The surface this nanobody covers on its target, a phage head-tail connector protein, is mostly helical, with some loop residues near the start of the chain. Every structure and binding effect described here comes from computation, not measurement.

Target sequence: MDMIELFKASVPEENSEELIMQYLDTAQSIILAHRFPFGTDRTEVEPQYKGLQLRIAIDLYNKRGAEGEKAHSENGVSRTYESSWVSQQLLDEIVPKAEVL

Starting nanobody: QVQLVESGGGLVQPGGSLRLSCAASGSIAGMISVGWYRQAPGEQRESVASMLGNGITNYADSVKGRFTISRDNAKNTVALQMNSLKPEDTAVYYCHALEERNYEFYQYWGQGTQVTVSS

Computed backbone of the complex, before any changes:
């Protein structure tokens, strides 16, 4: 299942695949940070977190409505910014795991 | 498994209105999104309107201000009110639902209903 197409199903106004991938990548980083609070070499979420990745990406997109969805601007240090914008209920679905690096 | 059946399509003059309805055979509460796609002849199917589980709606730029999506979870129906219709709105309209279940994504599609706006 193509995650970009699934995102577009929920956000019909967004046609930029590059921007969609930015939201999906941000959601992935947020999940990995909460899943492995002591660090990880992983670059992708585990299969059981793919659904949450999509939902977090959509949540991020919709909560920035004051920014004008077509002209989203990223200024860098997004990891702190994006975590503060994500609904706590979504973050609570992440079960922390200790992983030896 | 959810089956979706659309109704309400037809022929309408430019500037007219139509209301599409989609009846679901099961619960649509808990879907990631429910919504409408359309496909014009020779074009790709495109998402037109969606409603998330929390009620937030999203629309394609080409229909904003003219189309309104609504949902009734108790009746398992989704509707699309289409106002100020234009010839470029001519398409087959499909009801769509997106579900995540057991770590997998499922998409459900209706058979489609034709909307024709005469030029």
């Amino acid at each position: 299942m193509d995650m970009i197409e699934l995102f577009k199903a929920s956000v019909p106004e967004e046609n930029s695949e590059e921007l969609i991938m930015q939201y999906l990548d941000t959601a992935q980083s947020i999940i990995l940070a909460h899943r492995f609070p002591f660090g990880t070499d992983r670059t992708e979420v585990e299969p059981q977190y793919k659904g949450l990745q999509l939902r977090i990406a959509i949540d991020l997109y919709n909560k920035r409505g004051a920014e004008g969805e077509k002209a989203h601007s990223e200024n860098g240090v997004s990891r702190t910014y994006e975590s503060s914008w994500v609904s706590q209920q979504l973050l609570d679905e992440i079960v922390p795991k200790a992983e030896v690096l | 498994q959810v089956q979706l059946v659309e109704s309400g399509g037809g022929l309408v003059q430019p500037g007219g209105s139509l209301r599409l309805s989609c009846a679901a055979s099961g619960s649509i509460a808990g879907m990631i999104s429910v919504g409408w796609y359309r496909q014009a002849p020779g074009e790709q199917r495109e998402s037109v309107a969606s409603m998330l589980g929390n009620g937030i709606t999203n629309y394609a730029d080409s229909v904003k201000g003219r189309f309104t999506i609504s949902r009734d979870n108790a009746k398992n129906t989704v509707a699309l009110q289409m106002n100020s219709l234009k010839p470029e709105d001519t398409a087959v309209y499909y009801c769509h639902a997106l579900e995540e279940r057991n770590y997998e994504f499922y998409q459900y599609w209706g058979q489609g209903t034709q909307v024709t706006v005469s030029s």

Residues are numbered sequentially along each chain, without an antibody numbering scheme. Each round makes a mutation in the nanobody and compares it with the parent sequence, the best design so far.

Q: In round 1, F105E replaces Phe105 of CDR3, which lies against the target's Met1, Met3, Leu6, Lys50, Gly51 and Leu54. Is that predicted to be good or bad for binding?

A: Very bad, and the parent sequence stays. The variant has no reliably modelled binding position. This patch is largely nonpolar, so burying a charged carboxylate there probably costs hydration without offering enough in return.

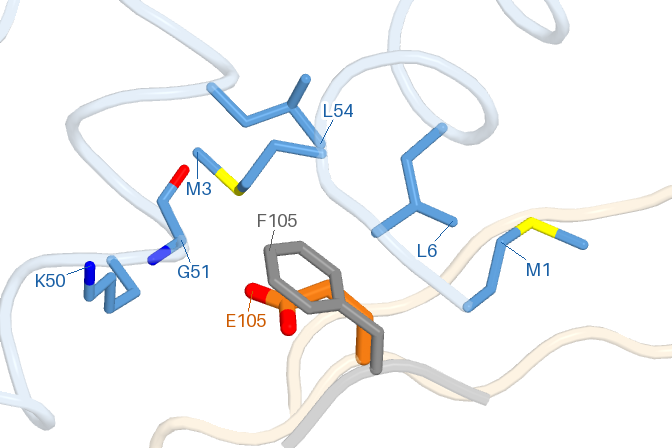
F105E beside the target's Met1, Met3, Leu6, Lys50, Gly51 and Leu54, with the old side chain gray, the new one orange and target residues blue. Only one of the repeated predictions is pictured each time, with dashes for its possible hydrogen bonds; some don't hold up in repeat predictions, and the text doesn't count them.

Q: Tyr103 of CDR3 rests on the target's Gln48. Is binding expected to be tighter or looser after Y103A in round 2?

A: Neither, really, so the mutation is not kept. Alanine only grazes the target's Pro47 and Gln48. Removing the ring at no evident cost suggests that its contact contributes little.

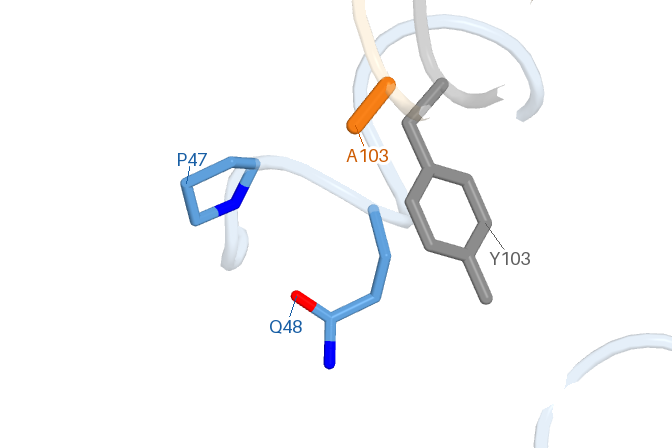
Y103A near the target's Pro47 and Gln48.

Q: Round 3 tries I32V in CDR1, where Ile32 leans on the target's Arg55. Which word fits the variant's predicted binding, stronger or weaker?

A: Weaker, and Ile32 stays. The complex can no longer be modelled with confidence. Valine is just one carbon smaller, so the extra reach of isoleucine may matter for covering the nonpolar stem of the arginine.

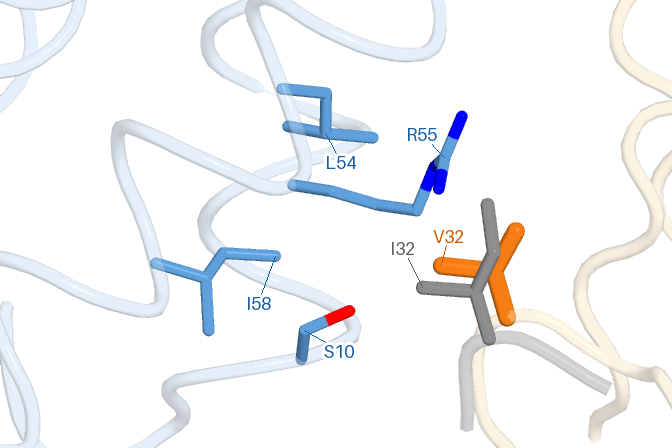
I32V with the target's Ser10, Leu54, Arg55 and Ile58.

Q: Leu52 of CDR2 sits against the target's Ile58. Would you expect L52Y, in round 4, to be a gain or a loss for binding?

A: Seemingly a wash in the prediction, so Leu52 stays. Tyrosine keeps the Ile58 contact and hydrogen bonds to the backbone of the target's Arg55, but the nanobody's Ser47 loses its bond to the backbone of the target's Ala9. The two changes may cancel.

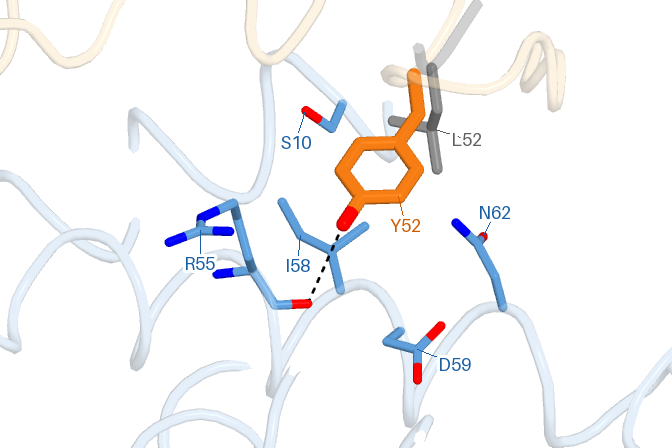
L52Y among the target's Ser10, Arg55, Ile58, Asp59 and Asn62.

Q: Round 5 brings E99R to CDR3, where Glu99 has no consistent contact with the target. Good or bad for predicted binding?

A: Neither good nor bad, and the parent sequence is unchanged. Arginine finds no lasting partner either. Even a charge reversal makes little difference, presumably because this side chain lies outside the interface.

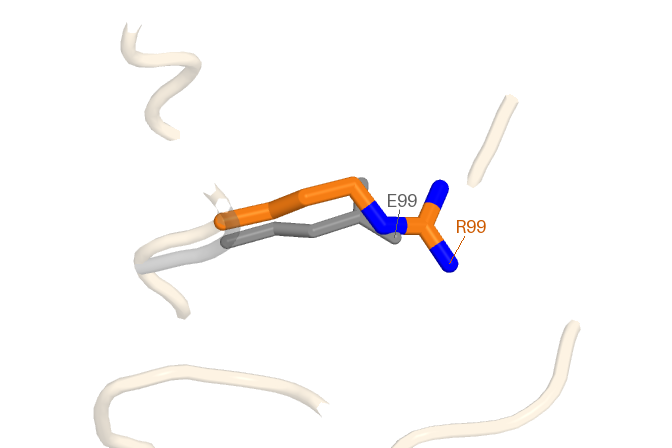
E99R, with no target residue close enough to be drawn.

Q: Tyr59 of CDR2 just brushes the target's Pro12 and Glu13. Is modelled binding tighter or looser after Y59H in round 6?

A: About the same, so Tyr59 stays. Histidine skims the same residues. At the rim of the site, the choice of ring probably has little to act on.

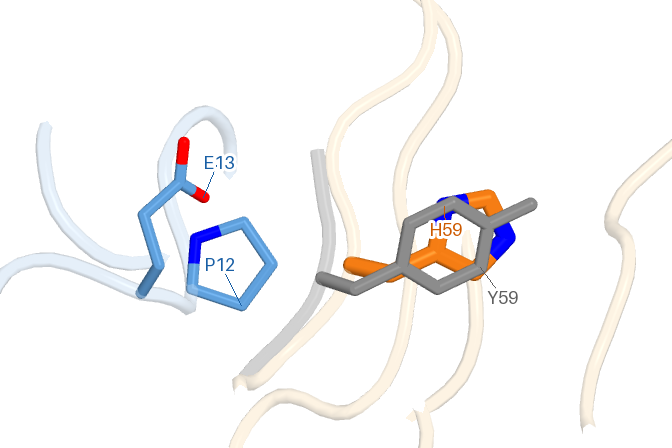
Y59H near the target's Pro12 and Glu13.

Q: Round 7 tests F105W, replacing the phenylalanine that touches the target's Met1, Met3, Leu6, Lys50, Gly51 and Leu54. Is computed binding stronger or weaker?

A: Much weaker, and the mutation is dropped. No trustworthy bound arrangement emerges. Tryptophan is hydrophobic, but its double ring may be too bulky here. Together with the glutamate result, this suggests that both size and polarity matter.

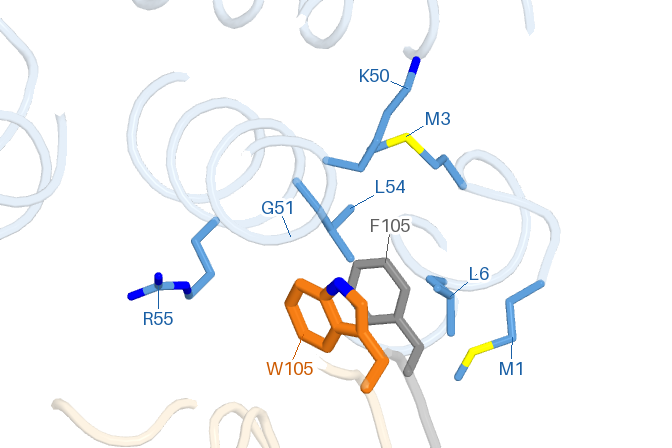
F105W with the target's Met1, Met3, Leu6, Lys50, Gly51, Leu54 and Arg55.

Q: Ser33 of CDR1 touches the target's Ser10 and hydrogen bonds to it. Is S33T, in round 8, a predicted gain or loss for binding?

A: Seemingly a gain, and S33T joins the parent sequence. Threonine keeps both the bond and the packing with Ser10, so the contacts alone do not explain the improvement. Its extra methyl group may fill a little space or hold the hydroxyl in a useful orientation.

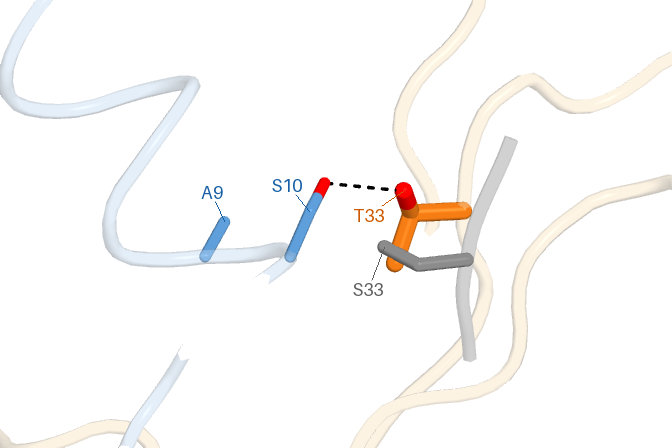
S33T beside the target's Ala9 and Ser10.

Q: Round 9 makes S50V in CDR2. Ser50 lies against the target's Ser10 and Pro12 and hydrogen bonds to the Ser10 backbone. Is the predicted effect good or bad?

A: Bad, so Ser50 stays. Valine touches the same residues but has no hydroxyl, and the bond disappears. The nanobody also loses the bond from Thr33 to the target's Ser10, and the contacts of Tyr37 and Phe105 with the target's Ala9 and Met1, respectively. A small polar residue here probably helps seat the wider interface.

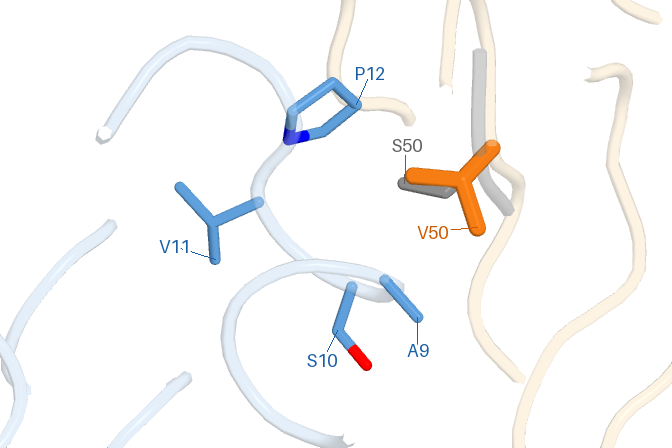
S50V against the target's Ala9, Ser10, Val11 and Pro12.

Q: Leu98 of CDR3 meets the target's Leu6. Should binding be tighter or looser after L98S in round 10?

A: Looser, by the prediction, and the mutation is set aside. Serine hardly reaches Leu6. Shortening the side chain and making it polar likely leaves nonpolar target surface uncovered.

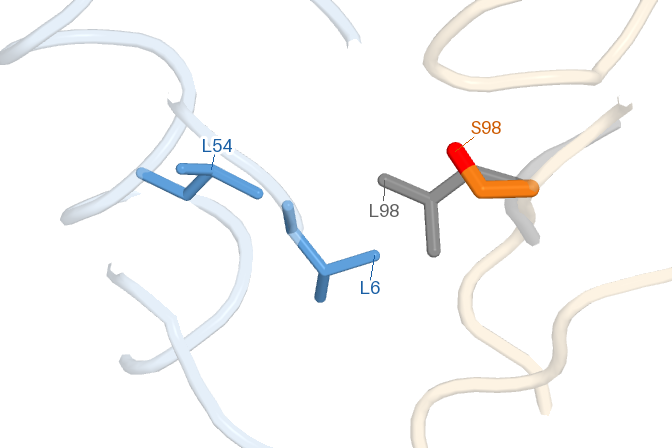
L98S near the target's Leu6 and Leu54.

Q: Round 11 tries Y103R, replacing the CDR3 tyrosine that rests on the target's Gln48. Stronger or weaker predicted binding?

A: Weaker, so Tyr103 stays. Arginine still lies against Gln48, and the contacts give no clear reason for the decline. Since alanine was tolerated, the cost may come from adding a long, charged side chain rather than from losing the ring.

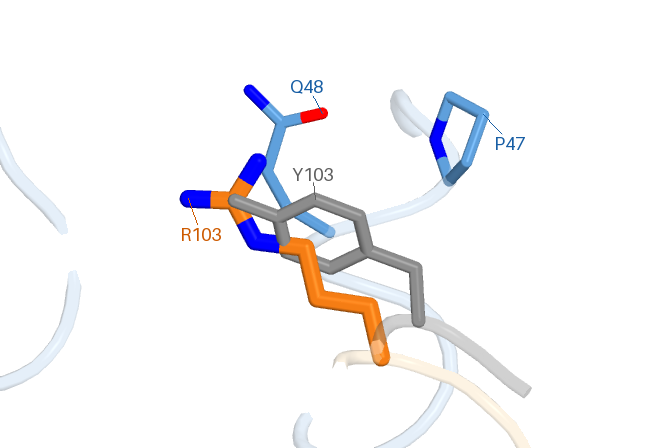
Y103R beside the target's Pro47 and Gln48.

Q: In round 12, F105L changes the CDR3 ring that covers the target's Met1, Met3, Leu6, Lys50, Gly51 and Leu54. Does the prediction show a gain or a loss for binding?

A: A gain, and F105L is carried forward with S33T. Leucine packs only against the target's Gly51, so broader contact is not the explanation. Unlike glutamate it is nonpolar, and unlike tryptophan it is compact, which may let the loop settle more comfortably.

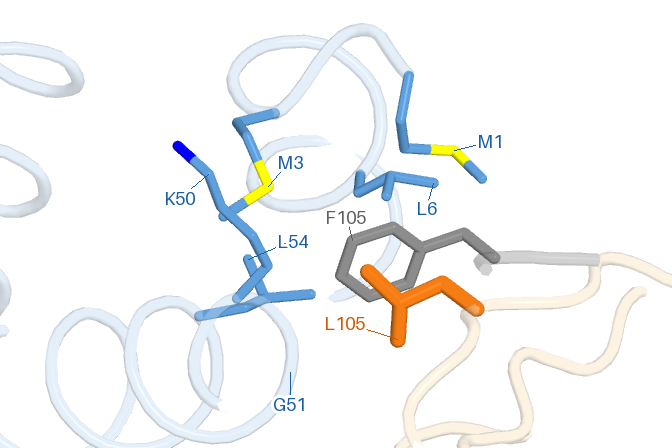
F105L with the target's Met1, Met3, Leu6, Lys50, Gly51 and Leu54.

Q: Round 13 makes I32T, at the CDR1 isoleucine that leans on the target's Arg55. Is it expected to be good or bad for binding?

A: Bad, and the parent sequence stands. Threonine still touches Arg55, but it is shorter and more polar. Valine also did worse, so the likeliest shared problem is the loss of isoleucine's nonpolar bulk.

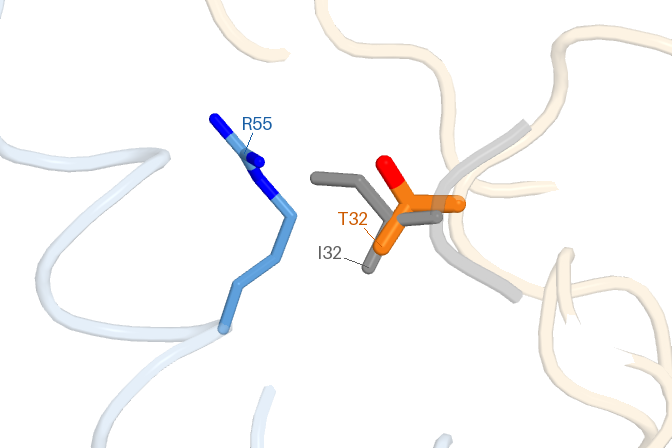
I32T next to the target's Arg55.

Q: Glu100 of CDR3 sits against the target's Gly51 and forms a salt bridge with its Arg55. Tighter or looser modelled binding after E100S in round 14?

A: Far looser, so Glu100 stays. Serine makes no salt bridge and scarcely touches Gly51. It lacks both the negative charge and the reach of glutamate, and either loss could contribute.

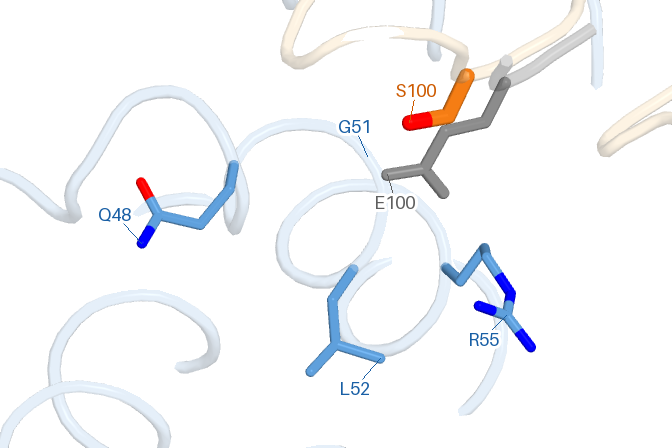
E100S facing the target's Gln48, Gly51, Leu52 and Arg55.

Q: Round 15 puts E100I at the same glutamate, the partner of the target's Gly51 and Arg55. Is the variant predicted to bind more strongly or more weakly?

A: Far more weakly, and it is discarded. Its placement on the target is too uncertain to describe contacts. Isoleucine offers more bulk than serine but still cannot pair with arginine, which points toward the missing charge.

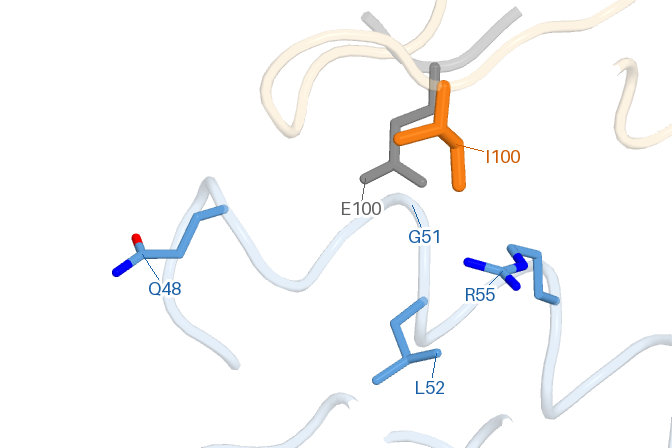
E100I with the target's Gln48, Gly51, Leu52 and Arg55.

Q: Round 16 repeats Y103R, now in a parent sequence carrying S33T/F105L, where Tyr103 still touches the target's Gln48. A gain or a loss for predicted binding?

A: Seemingly neither, and Tyr103 stays. Arginine again rests on Gln48, so the contacts do not explain the difference from round 11. The nearby F105L may make the loop more accommodating, or the earlier penalty may not be robust.

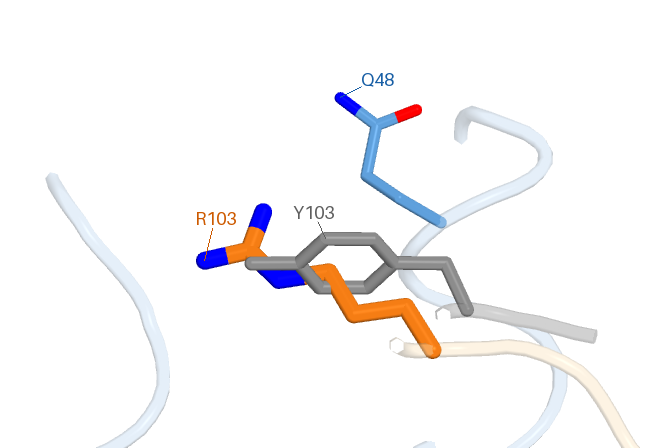
Y103R next to the target's Gln48.

Q: In round 17, L98Y replaces the CDR3 leucine that meets the target's Leu6. Good or bad for computed binding?

A: Good, and L98Y enters the parent sequence. Tyrosine lies against the target's Leu6, Ala9 and Leu54, and hydrogen bonds to Ser10 and the Leu6 backbone. The nanobody's Leu105 now reaches the target's Leu6, while its Gln107 shifts from Leu6 to Met1. The ring probably covers nonpolar surface while carrying a hydroxyl to partners that the short serine could not reach.

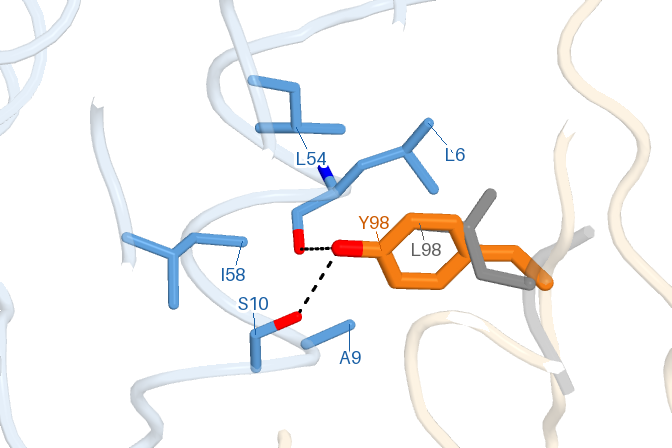
L98Y among the target's Leu6, Ala9, Ser10, Leu54 and Ile58.

Q: Round 18 tries Y59L, at the CDR2 tyrosine that lightly touches the target's Pro12 and Glu13. Is expected binding tighter or looser?

A: Neither, really, so the mutation is left behind. Leucine makes the same glancing contact. With histidine also neutral, this position appears fairly indifferent to side-chain chemistry.

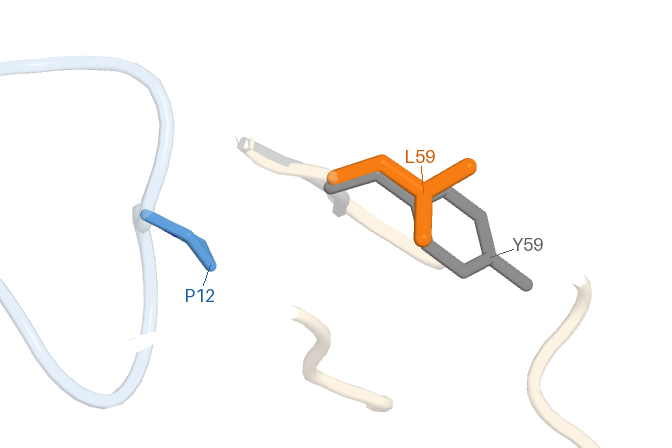
Y59L near the target's Pro12.

Q: Round 19 makes E100L in CDR3, replacing the glutamate that touches the target's Gly51 and pairs with its Arg55. Stronger or weaker binding in the prediction?

A: Much weaker, and Glu100 stays. Leucine keeps the Gly51 contact but loses the salt bridge. The nanobody's Asn58 and Leu105 also lose contact with the target's Glu13 and Gly51, respectively. Serine, isoleucine and leucine all fare badly, suggesting that neither a hydroxyl nor nonpolar packing can replace the charge.

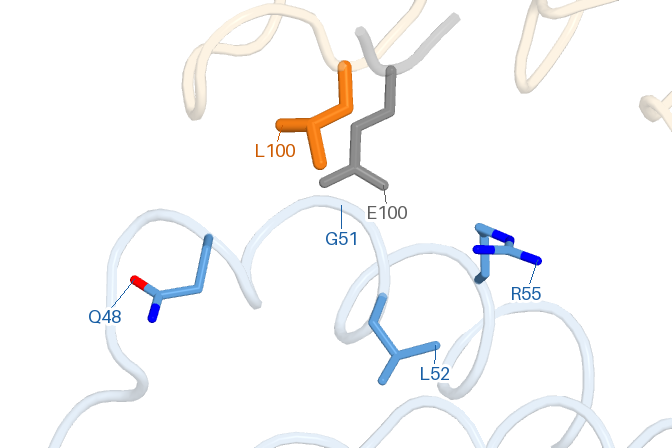
E100L facing the target's Gln48, Gly51, Leu52 and Arg55.

The best design carries S33T/L98Y/F105L. It is predicted to bind far better than the starting nanobody, with a confidently modelled interface.

Final nanobody: QVQLVESGGGLVQPGGSLRLSCAASGSIAGMITVGWYRQAPGEQRESVASMLGNGITNYADSVKGRFTISRDNAKNTVALQMNSLKPEDTAVYYCHAYEERNYELYQYWGQGTQVTVSS

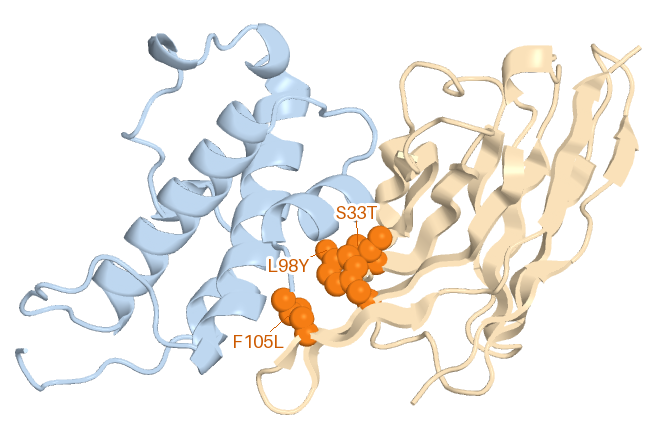
The whole final complex, with the target pale blue, the nanobody pale orange and the side chains changed by S33T/L98Y/F105L shown as orange spheres.

On this target, the predictions favor a binder that engages Arg55 with both charge and packing: nanobody Glu100 supplies the salt bridge, and Ile32 the nonpolar contact. They also favor hydrogen bonds around the target's Ser10, made by the nanobody's Thr33, Ser50, Asn58 and Tyr98, although Asn58 was never varied. The target's nonpolar patch around Leu6, Gly51 and Leu54 is best served by tyrosine at nanobody position 98 and a compact hydrophobic residue such as leucine at 105.

Nanobody positions 52, 59, 99 and 103 tolerate some change, but none of the substitutions tried there improves predicted binding, and arginine at 103 can hurt. The predictions argue against removing the charge at 100, shrinking 32 or 98, swapping the serine at 50 for a nonpolar residue, and placing an acid or an oversized ring at 105.